# Designing a nanobody against ENY2

The target is transcription and mRNA export factor ENY2 from Ascarididae, possibly a single domain of it.

Target sequence: MSTSGQPVTKAALERRFIESGEGDRMKELLLQRLRETGWVEEVENMCRNVIQTKGIEQVTLEEVVAEVKGQARRAVPDEVKRELMQNIRTFLQQESGINDL

Starting nanobody, numbered sequentially along the chain: EVQLVESGGGTVQPGGSLRLSCEVSGTDPFIDAVGWDRQAPGKQRELVATIDKDGITKYADSVKGRFAISRDKDKNTVYLEMNNLKPEDTAVYYCDVEFNLPFIGFSFSSWGQGTQVTVSS

Structure prediction before any mutation:
Amino acid sequence: MSTSGQPVTKAALERRFIESGEGDRMKELLLQRLRETGWVEEVENMCRNVIQTKGIEQVTLEEVVAEVKGQARRAVPDEVKRELMQNIRTFLQQESGINDL
Amino acid sequence: EVQLVESGGGTVQPGGSLRLSCEVSGTDPFIDAVGWDRQAPGKQRELVATIDKDGITKYADSVKGRFAISRDKDKNTVYLEMNNLKPEDTAVYYCDVEFNLPFIGFSFSSWGQGTQVTVSS
Repeated sequence: MSTSGQPVTKAALERRFIESGEGDRMKELLLQRLRETGWVEEVENMCRNVIQTKGIEQVTLEEVVAEVKGQARRAVPDEVKRELMQNIRTFLQQESGINDL
Repeated sequence: EVQLVESGGGTVQPGGSLRLSCEVSGTDPFIDAVGWDRQAPGKQRELVATIDKDGITKYADSVKGRFAISRDKDKNTVYLEMNNLKPEDTAVYYCDVEFNLPFIGFSFSSWGQGTQVTVSS
């Protein structure tokens, strides 16, 4: 029922993705594509470089994640981003006739 | 289908100022933040500044106190005010949009073509 100007639909959209099973399907597709493109290996190398630079005894998992996540987000291939967002848009169009808006 | 258009780059002398603009067209409920990255020749791309949906700003240590990021929601434009520019600020500057998809636990970025900033005497 909220129609005010805040990101009014994000939590409702998340719930619909989860309840419909589309979230799980998209996760599976996404992981498959990221492995096929070599993204997982690239992120592993990023993590390895951070550990080498900071030293294995001084680095924490949180520090590695904090330093790598920006690089990892930028490394996602354009084709994977396009396919993922197309799947999201298709699902939202199917749901728009119901009442999430 | 978010489209990003950077502008405002150019050549200035050390100590000079520039204002970069990023026009963000299109809408997407999953945009979490907009910001600026830069990449100098032979160096890794690095974060410069971000502003999130709540207006919270973050800056790289190398630019704190000299750069300021802001957003004009009415124009869908994010600005980077760059003051006291130094030769090491020479780089291609990219407007960077961060998407967050919490229902799959994934985030990614998209960016424009970039705008060149050159600081030289």

All structures and substitution effects here are inferred from computer predictions, not measured.

## The base of CDR3

What does S109->G do in the nanobody's CDR3?

Result: The variant underperforms the starting design in silico. S109 packs against target R73, shares a backbone hydrogen bond with it and forms another to target K81. Glycine keeps only the K81 bond, and binder E98 and S107 also lose their contacts with R73. Added flexibility may loosen this stretch. The starting design remains the reference, the best design so far.

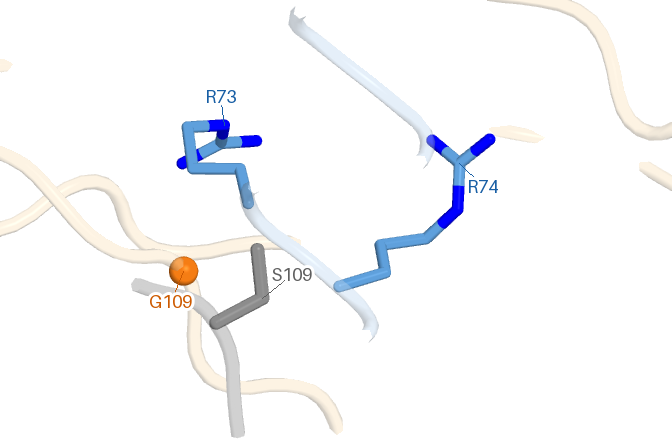
S109->G near target R73 and R74, with the old side chain gray, the new one orange and target residues blue. Dashes in these pictures mark polar contacts in a single prediction; the discussion ignores those that don't recur across predictions.

How does E98->L, also in CDR3, fare?

Result: It outperforms the reference in silico and takes its place. Glutamate both packs on target R73 and forms a salt bridge with it, while leucine only packs. Arginine has a long hydrocarbon stem, and nonpolar contact with it seems more useful here than charge pairing.

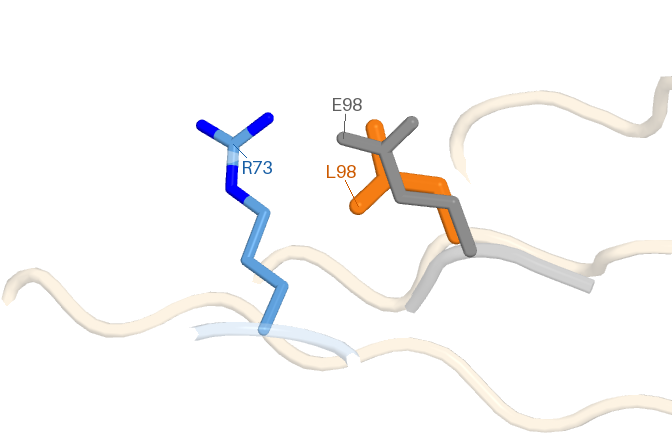
E98->L beside target R73.

What about L98->S at the same position?

Result: Serine underperforms in silico, so leucine stays. The small polar side chain only grazes target R73, which supports the idea that this position benefits from nonpolar bulk.

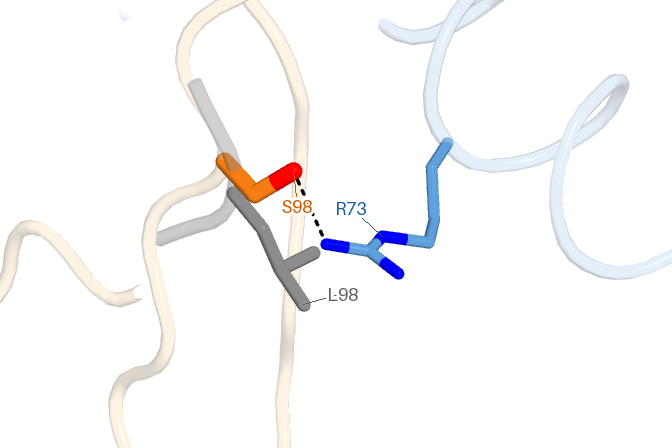
L98->S beside target R73.

## The CDR3 loop and CDR1

What follows from P102->G + F106->K + S107->G in CDR3?

Result: The variant underperforms by a wide margin in silico and cannot be placed reliably on the target. In the reference, P102 rests on target E14, F106 on L30, L34 and V76, and S107 on R73. A charge facing that hydrophobic patch could be costly, as could two flexible glycines, but their effects cannot be separated.

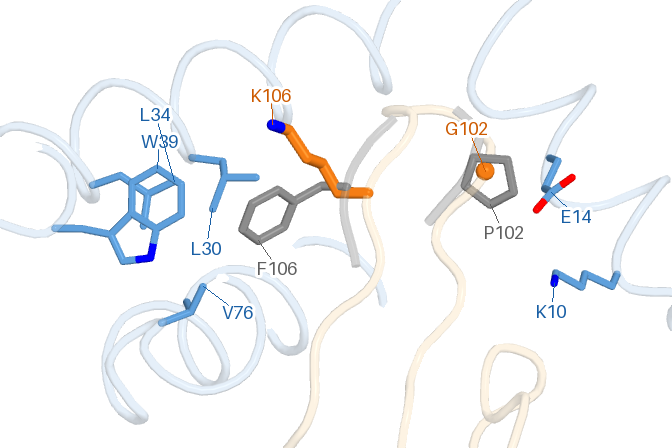
F106->K and P102->G with target K10, E14, L30, L34, W39 and V76.

How does CDR1 respond to D28->V?

Result: This variant underperforms in silico. Aspartate only brushes target M85, and valine makes no consistent target contact. So small a difference does little to explain the drop.

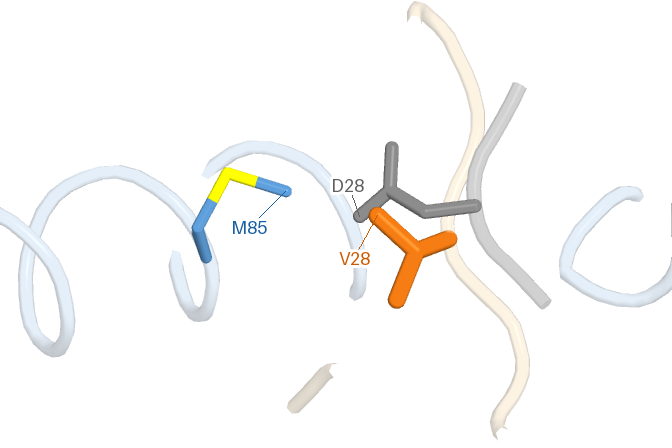
D28->V near target M85.

What is the effect of L98->I + I104->T + F108->L in CDR3?

Result: In silico it underperforms heavily, with no dependable binding mode. Reference L98 lies on target R73, I104 on G23, M26, K27 and L84, and F108 on V76, K81 and M85. Threonine adds polarity and leucine removes a ring, so lost hydrophobic packing is plausible, though no single substitution can be blamed.

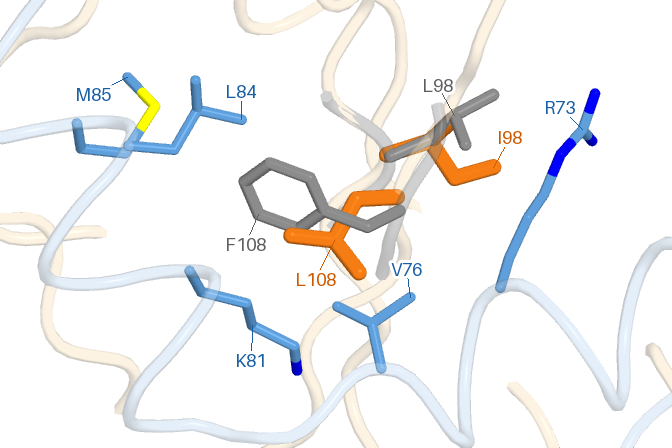
F108->L and L98->I, overlaid on the earlier design's pose, with target R73, V76, K81, L84 and M85.

And F30->Y + F106->V + S107->T, spanning CDR1 and CDR3?

Result: The combination greatly underperforms in silico, and its position on the target is uncertain. Beforehand, F30 contacts target I88, F106 covers L30, L34 and V76, and S107 meets R73. Valine may be too short to fill the ring's place, but the added hydroxyl at 30 or branching at 107 could also contribute.

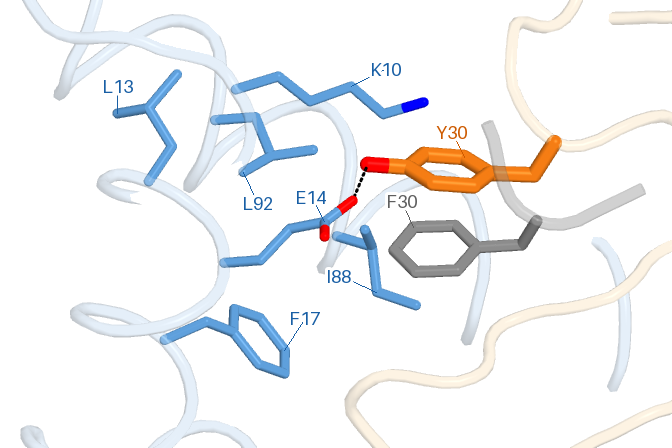
F30->Y with target K10, L13, E14, F17, I88 and L92.

What does F108->H do on its own?

Result: It underperforms sharply in silico, leaving no trustworthy pose. Phenylalanine packs against target V76, K81 and M85. Histidine is also a flat ring but is smaller and polar, which suggests that the site needs a large hydrophobic surface.

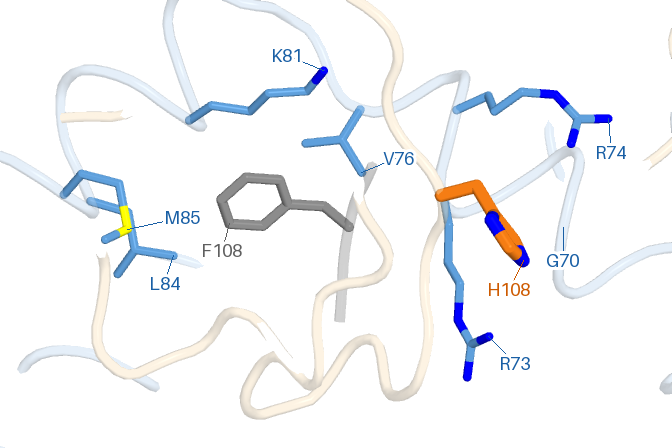
F108->H, overlaid on the earlier design's pose, with target residues including V76, K81 and M85.

Where does P102->M leave the design?

Result: It roughly matches the reference in silico and is not kept. Proline's packing on target E14 gives way to a backbone hydrogen bond, which proline, lacking an amide hydrogen, cannot donate. Binder F30 and F103 also gain contact with E14, and F103 with target I18, without a net benefit.

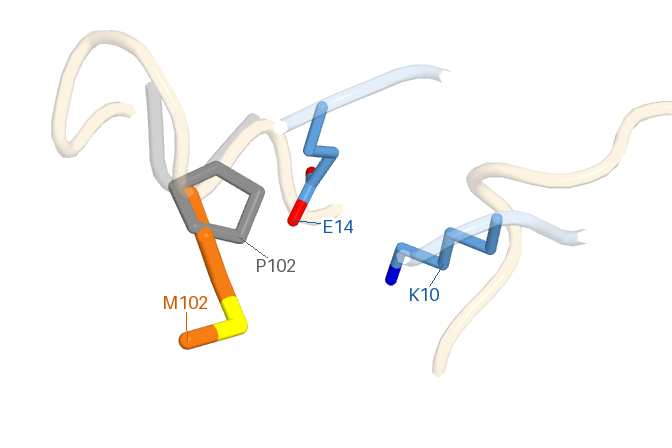
P102->M near target K10 and E14.

What happens with D32->F in CDR1?

Result: The variant performs on a par with the reference in silico, and aspartate is retained. D32 forms a salt bridge with target K10 in the starting design but scarcely reaches it in the reference. Phenylalanine finds no stable contact, so apparently little is lost or gained.

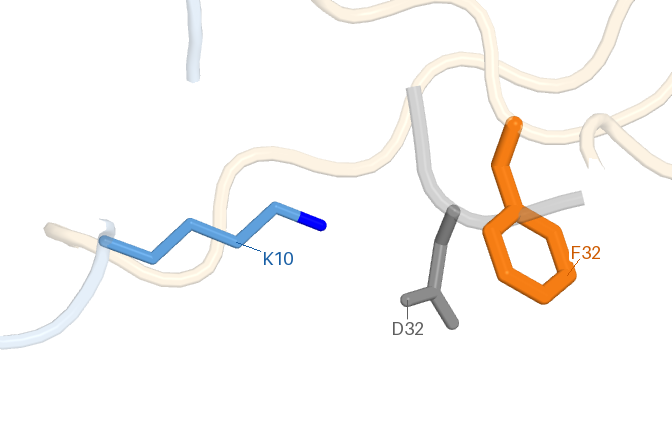
D32->F near target K10.

How does F103->Y + I104->M + F108->Q compare?

Result: It underperforms severely in silico and yields no reliable complex. Reference F103 packs on target F17 and I88, I104 on G23, M26, K27 and L84, and F108 on V76, K81 and M85. Polar glutamine at 108 is a suspect, given the histidine result, but the other substitutions are not tested alone.

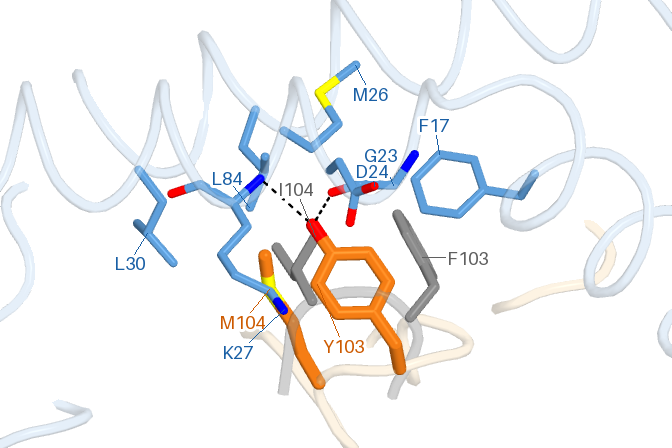
F103->Y and I104->M with target F17, G23, D24, M26, K27, L30 and L84.

## Around target K10, E14 and the hydrophobic surface

What comes of N100->S + L101->F + P102->S in CDR3?

Result: The variant outperforms in silico and becomes the reference, with all three substitutions carried forward. Position 100 goes from slight contact with target K10 to a backbone hydrogen bond. Binder F101 keeps leucine's packing on target L84 and I88 and adds M85, while S102 trades packing on target E14 for a backbone hydrogen bond. Binder F30 and F103 gain contact with E14, and F103 with target I18.

P102->M produces those same E14 and I18 contacts without benefit, so the larger hydrophobic side chain at 101 is an appealing explanation, though it is not isolated.

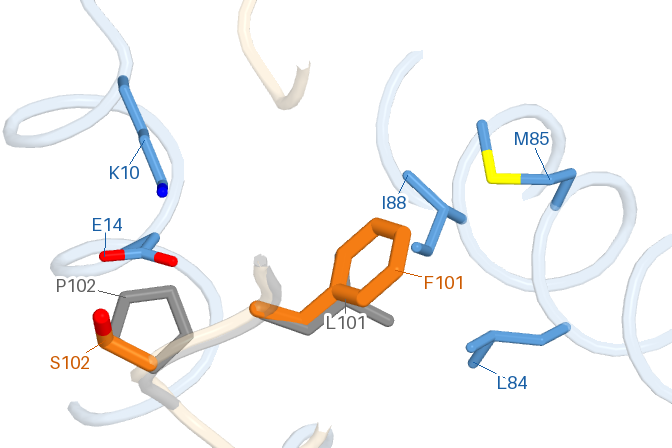
L101->F and P102->S with target K10, E14, L84, M85 and I88.

What does F30->V change in CDR1?

Result: Valine underperforms in silico. The ring spans target K10, L13, E14 and I88, whereas valine meets M85 and the target's terminal L101. Binder P29 loses target L13, and the backbone hydrogen bonds of binder S100 and S102 disappear. F30 therefore seems to help seat both loops.

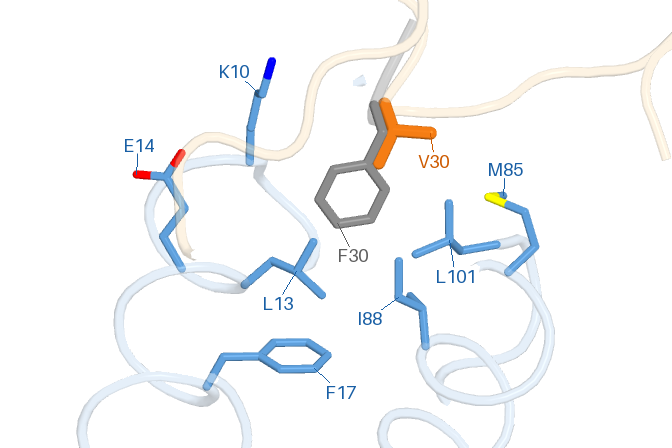
F30->V with target K10, L13, E14, F17, M85, I88 and L101.

How does F106->M fare in CDR3?

Result: It underperforms the reference by a large margin in silico. Here phenylalanine contacts target L30, L34, W39 and V76, and methionine retains only V76. Binder F108 also loses target M85, while binder S107 swaps packing on target R73 for a hydrogen bond. Hydrophobicity alone appears insufficient, and the ring's breadth and rigidity probably matter.

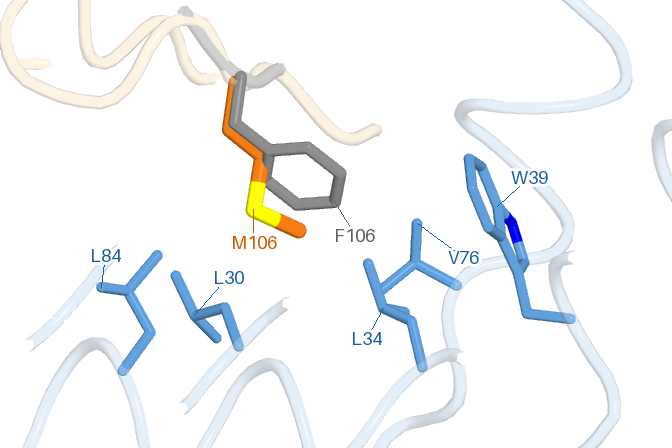
F106->M with target L30, L34, W39, V76 and L84.

## The flanks of CDR3 and neighboring positions

What about D96->G, at the foot of CDR3?

Result: Glycine outperforms in silico, and this variant becomes the reference. Aspartate makes only marginal contact with target R74, glycine has no lasting target contact, and binder S109 stops packing on R74. These contacts do not explain the gain.

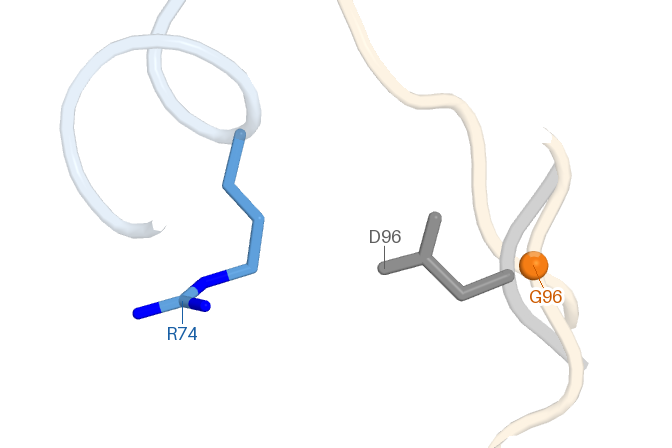
D96->G near target R74.

What is the outcome of D28->V + F106->Y + F108->Y?

Result: The variant drastically underperforms in silico, with no credible placement. In the reference, D28 grazes target M85, F106 packs on L30, L34 and V76, and F108 on V76, K81 and M85. Tyrosine hydroxyls may fit poorly in these largely nonpolar sites, but D28->V is unfavorable by itself, so the blame cannot be apportioned.

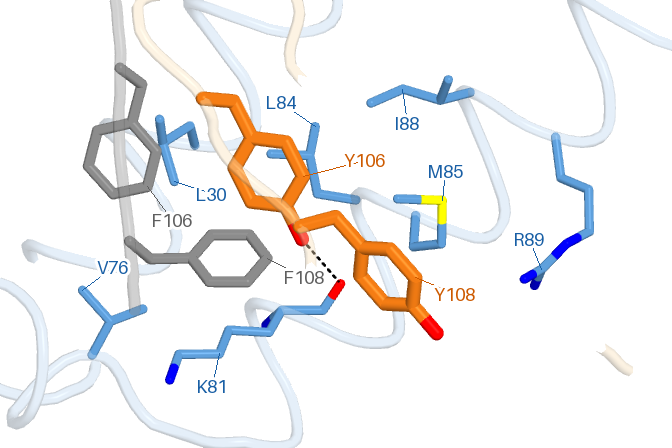
F106->Y and F108->Y with target L30, V76, K81, L84, M85, I88 and R89.

How does F106->A + S107->I + S110->Y perform?

Result: In silico it underperforms very strongly. Alanine gives up the ring's packing on target L30, L34 and V76 and merely skims L30. I107 still rests on target R73, but Y110 replaces serine's hydrogen bond to target K81 with glancing contacts to K81, R82 and M85.

Binder F108 picks up target L30 and L84, and S102 gains a hydrogen bond to target E14, while binder F30, L98 and F103 lose target I88, R73 and M26, respectively. The loop may be rearranging around the vacated space, although the substitutions are not separated.

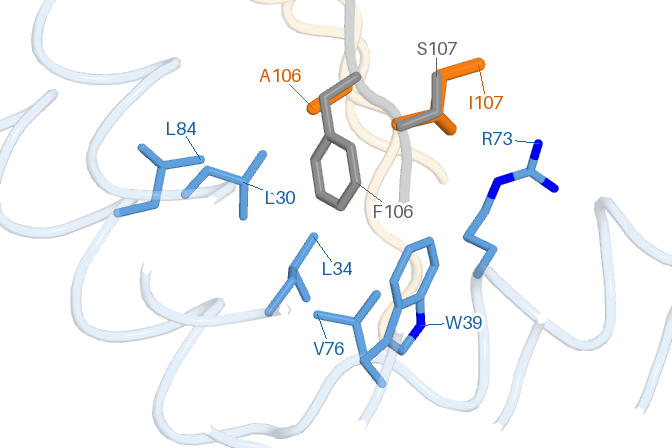
F106->A and S107->I with target L30, L34, W39, R73, V76 and L84.

What does the reversion S100->N do?

Result: It performs about level with the reference in silico, so serine stays. Both residues make the backbone hydrogen bond to target K10, though binder I104 loses target M26. This suggests that the earlier triple substitution owes its gain mainly to position 101, 102 or both.

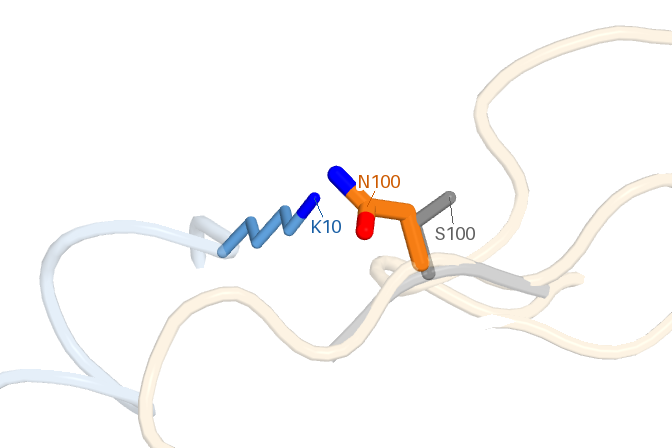
S100->N near target K10.

## The interface as a whole

The best design carries D96->G + E98->L + N100->S + L101->F + P102->S. It far outperforms the starting nanobody in silico, and its interface is predicted with confidence.

Final sequence: EVQLVESGGGTVQPGGSLRLSCEVSGTDPFIDAVGWDRQAPGKQRELVATIDKDGITKYADSVKGRFAISRDKDKNTVYLEMNNLKPEDTAVYYCGVLFSFSFIGFSFSSWGQGTQVTVSS

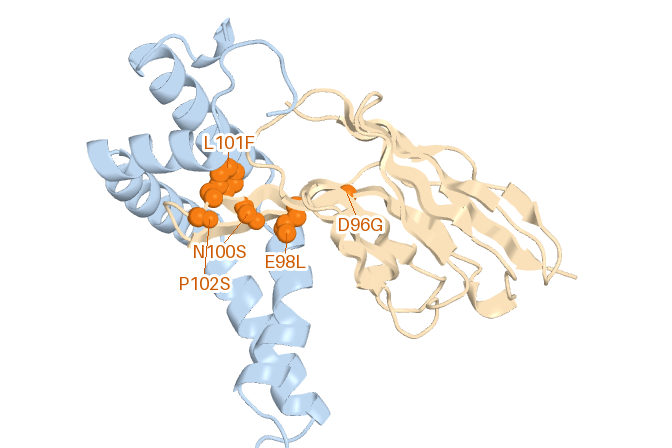
The final complex, with the target pale blue, the binder pale orange and side chains that differ from the start as orange spheres.

The predictions favor a hydrophobic CDR3 spread across the target's helices. The clearest requirements are binder F106 on target L30, L34 and V76, and binder F108 on target V76, K81 and M85. Binder F101, F103 and I104 extend this surface over target F17, M26, L84 and I88, though their individual contributions are untested. In CDR1, a large ring at 30 is favored against target K10, L13, E14 and I88.

Around this core, the predictions prefer leucine at binder 98 against target R73, glycine at 96, aspartate at 28, and serine at 109, which holds backbone hydrogen bonds to target R73 and K81. Binder positions 32, 100 and 102 tolerate the alternatives tried. The substitutions to avoid are those that shrink F30 or L98, put glycine at 109 or, above all, replace F106 or F108, since every variant that alters either ring underperforms heavily in silico.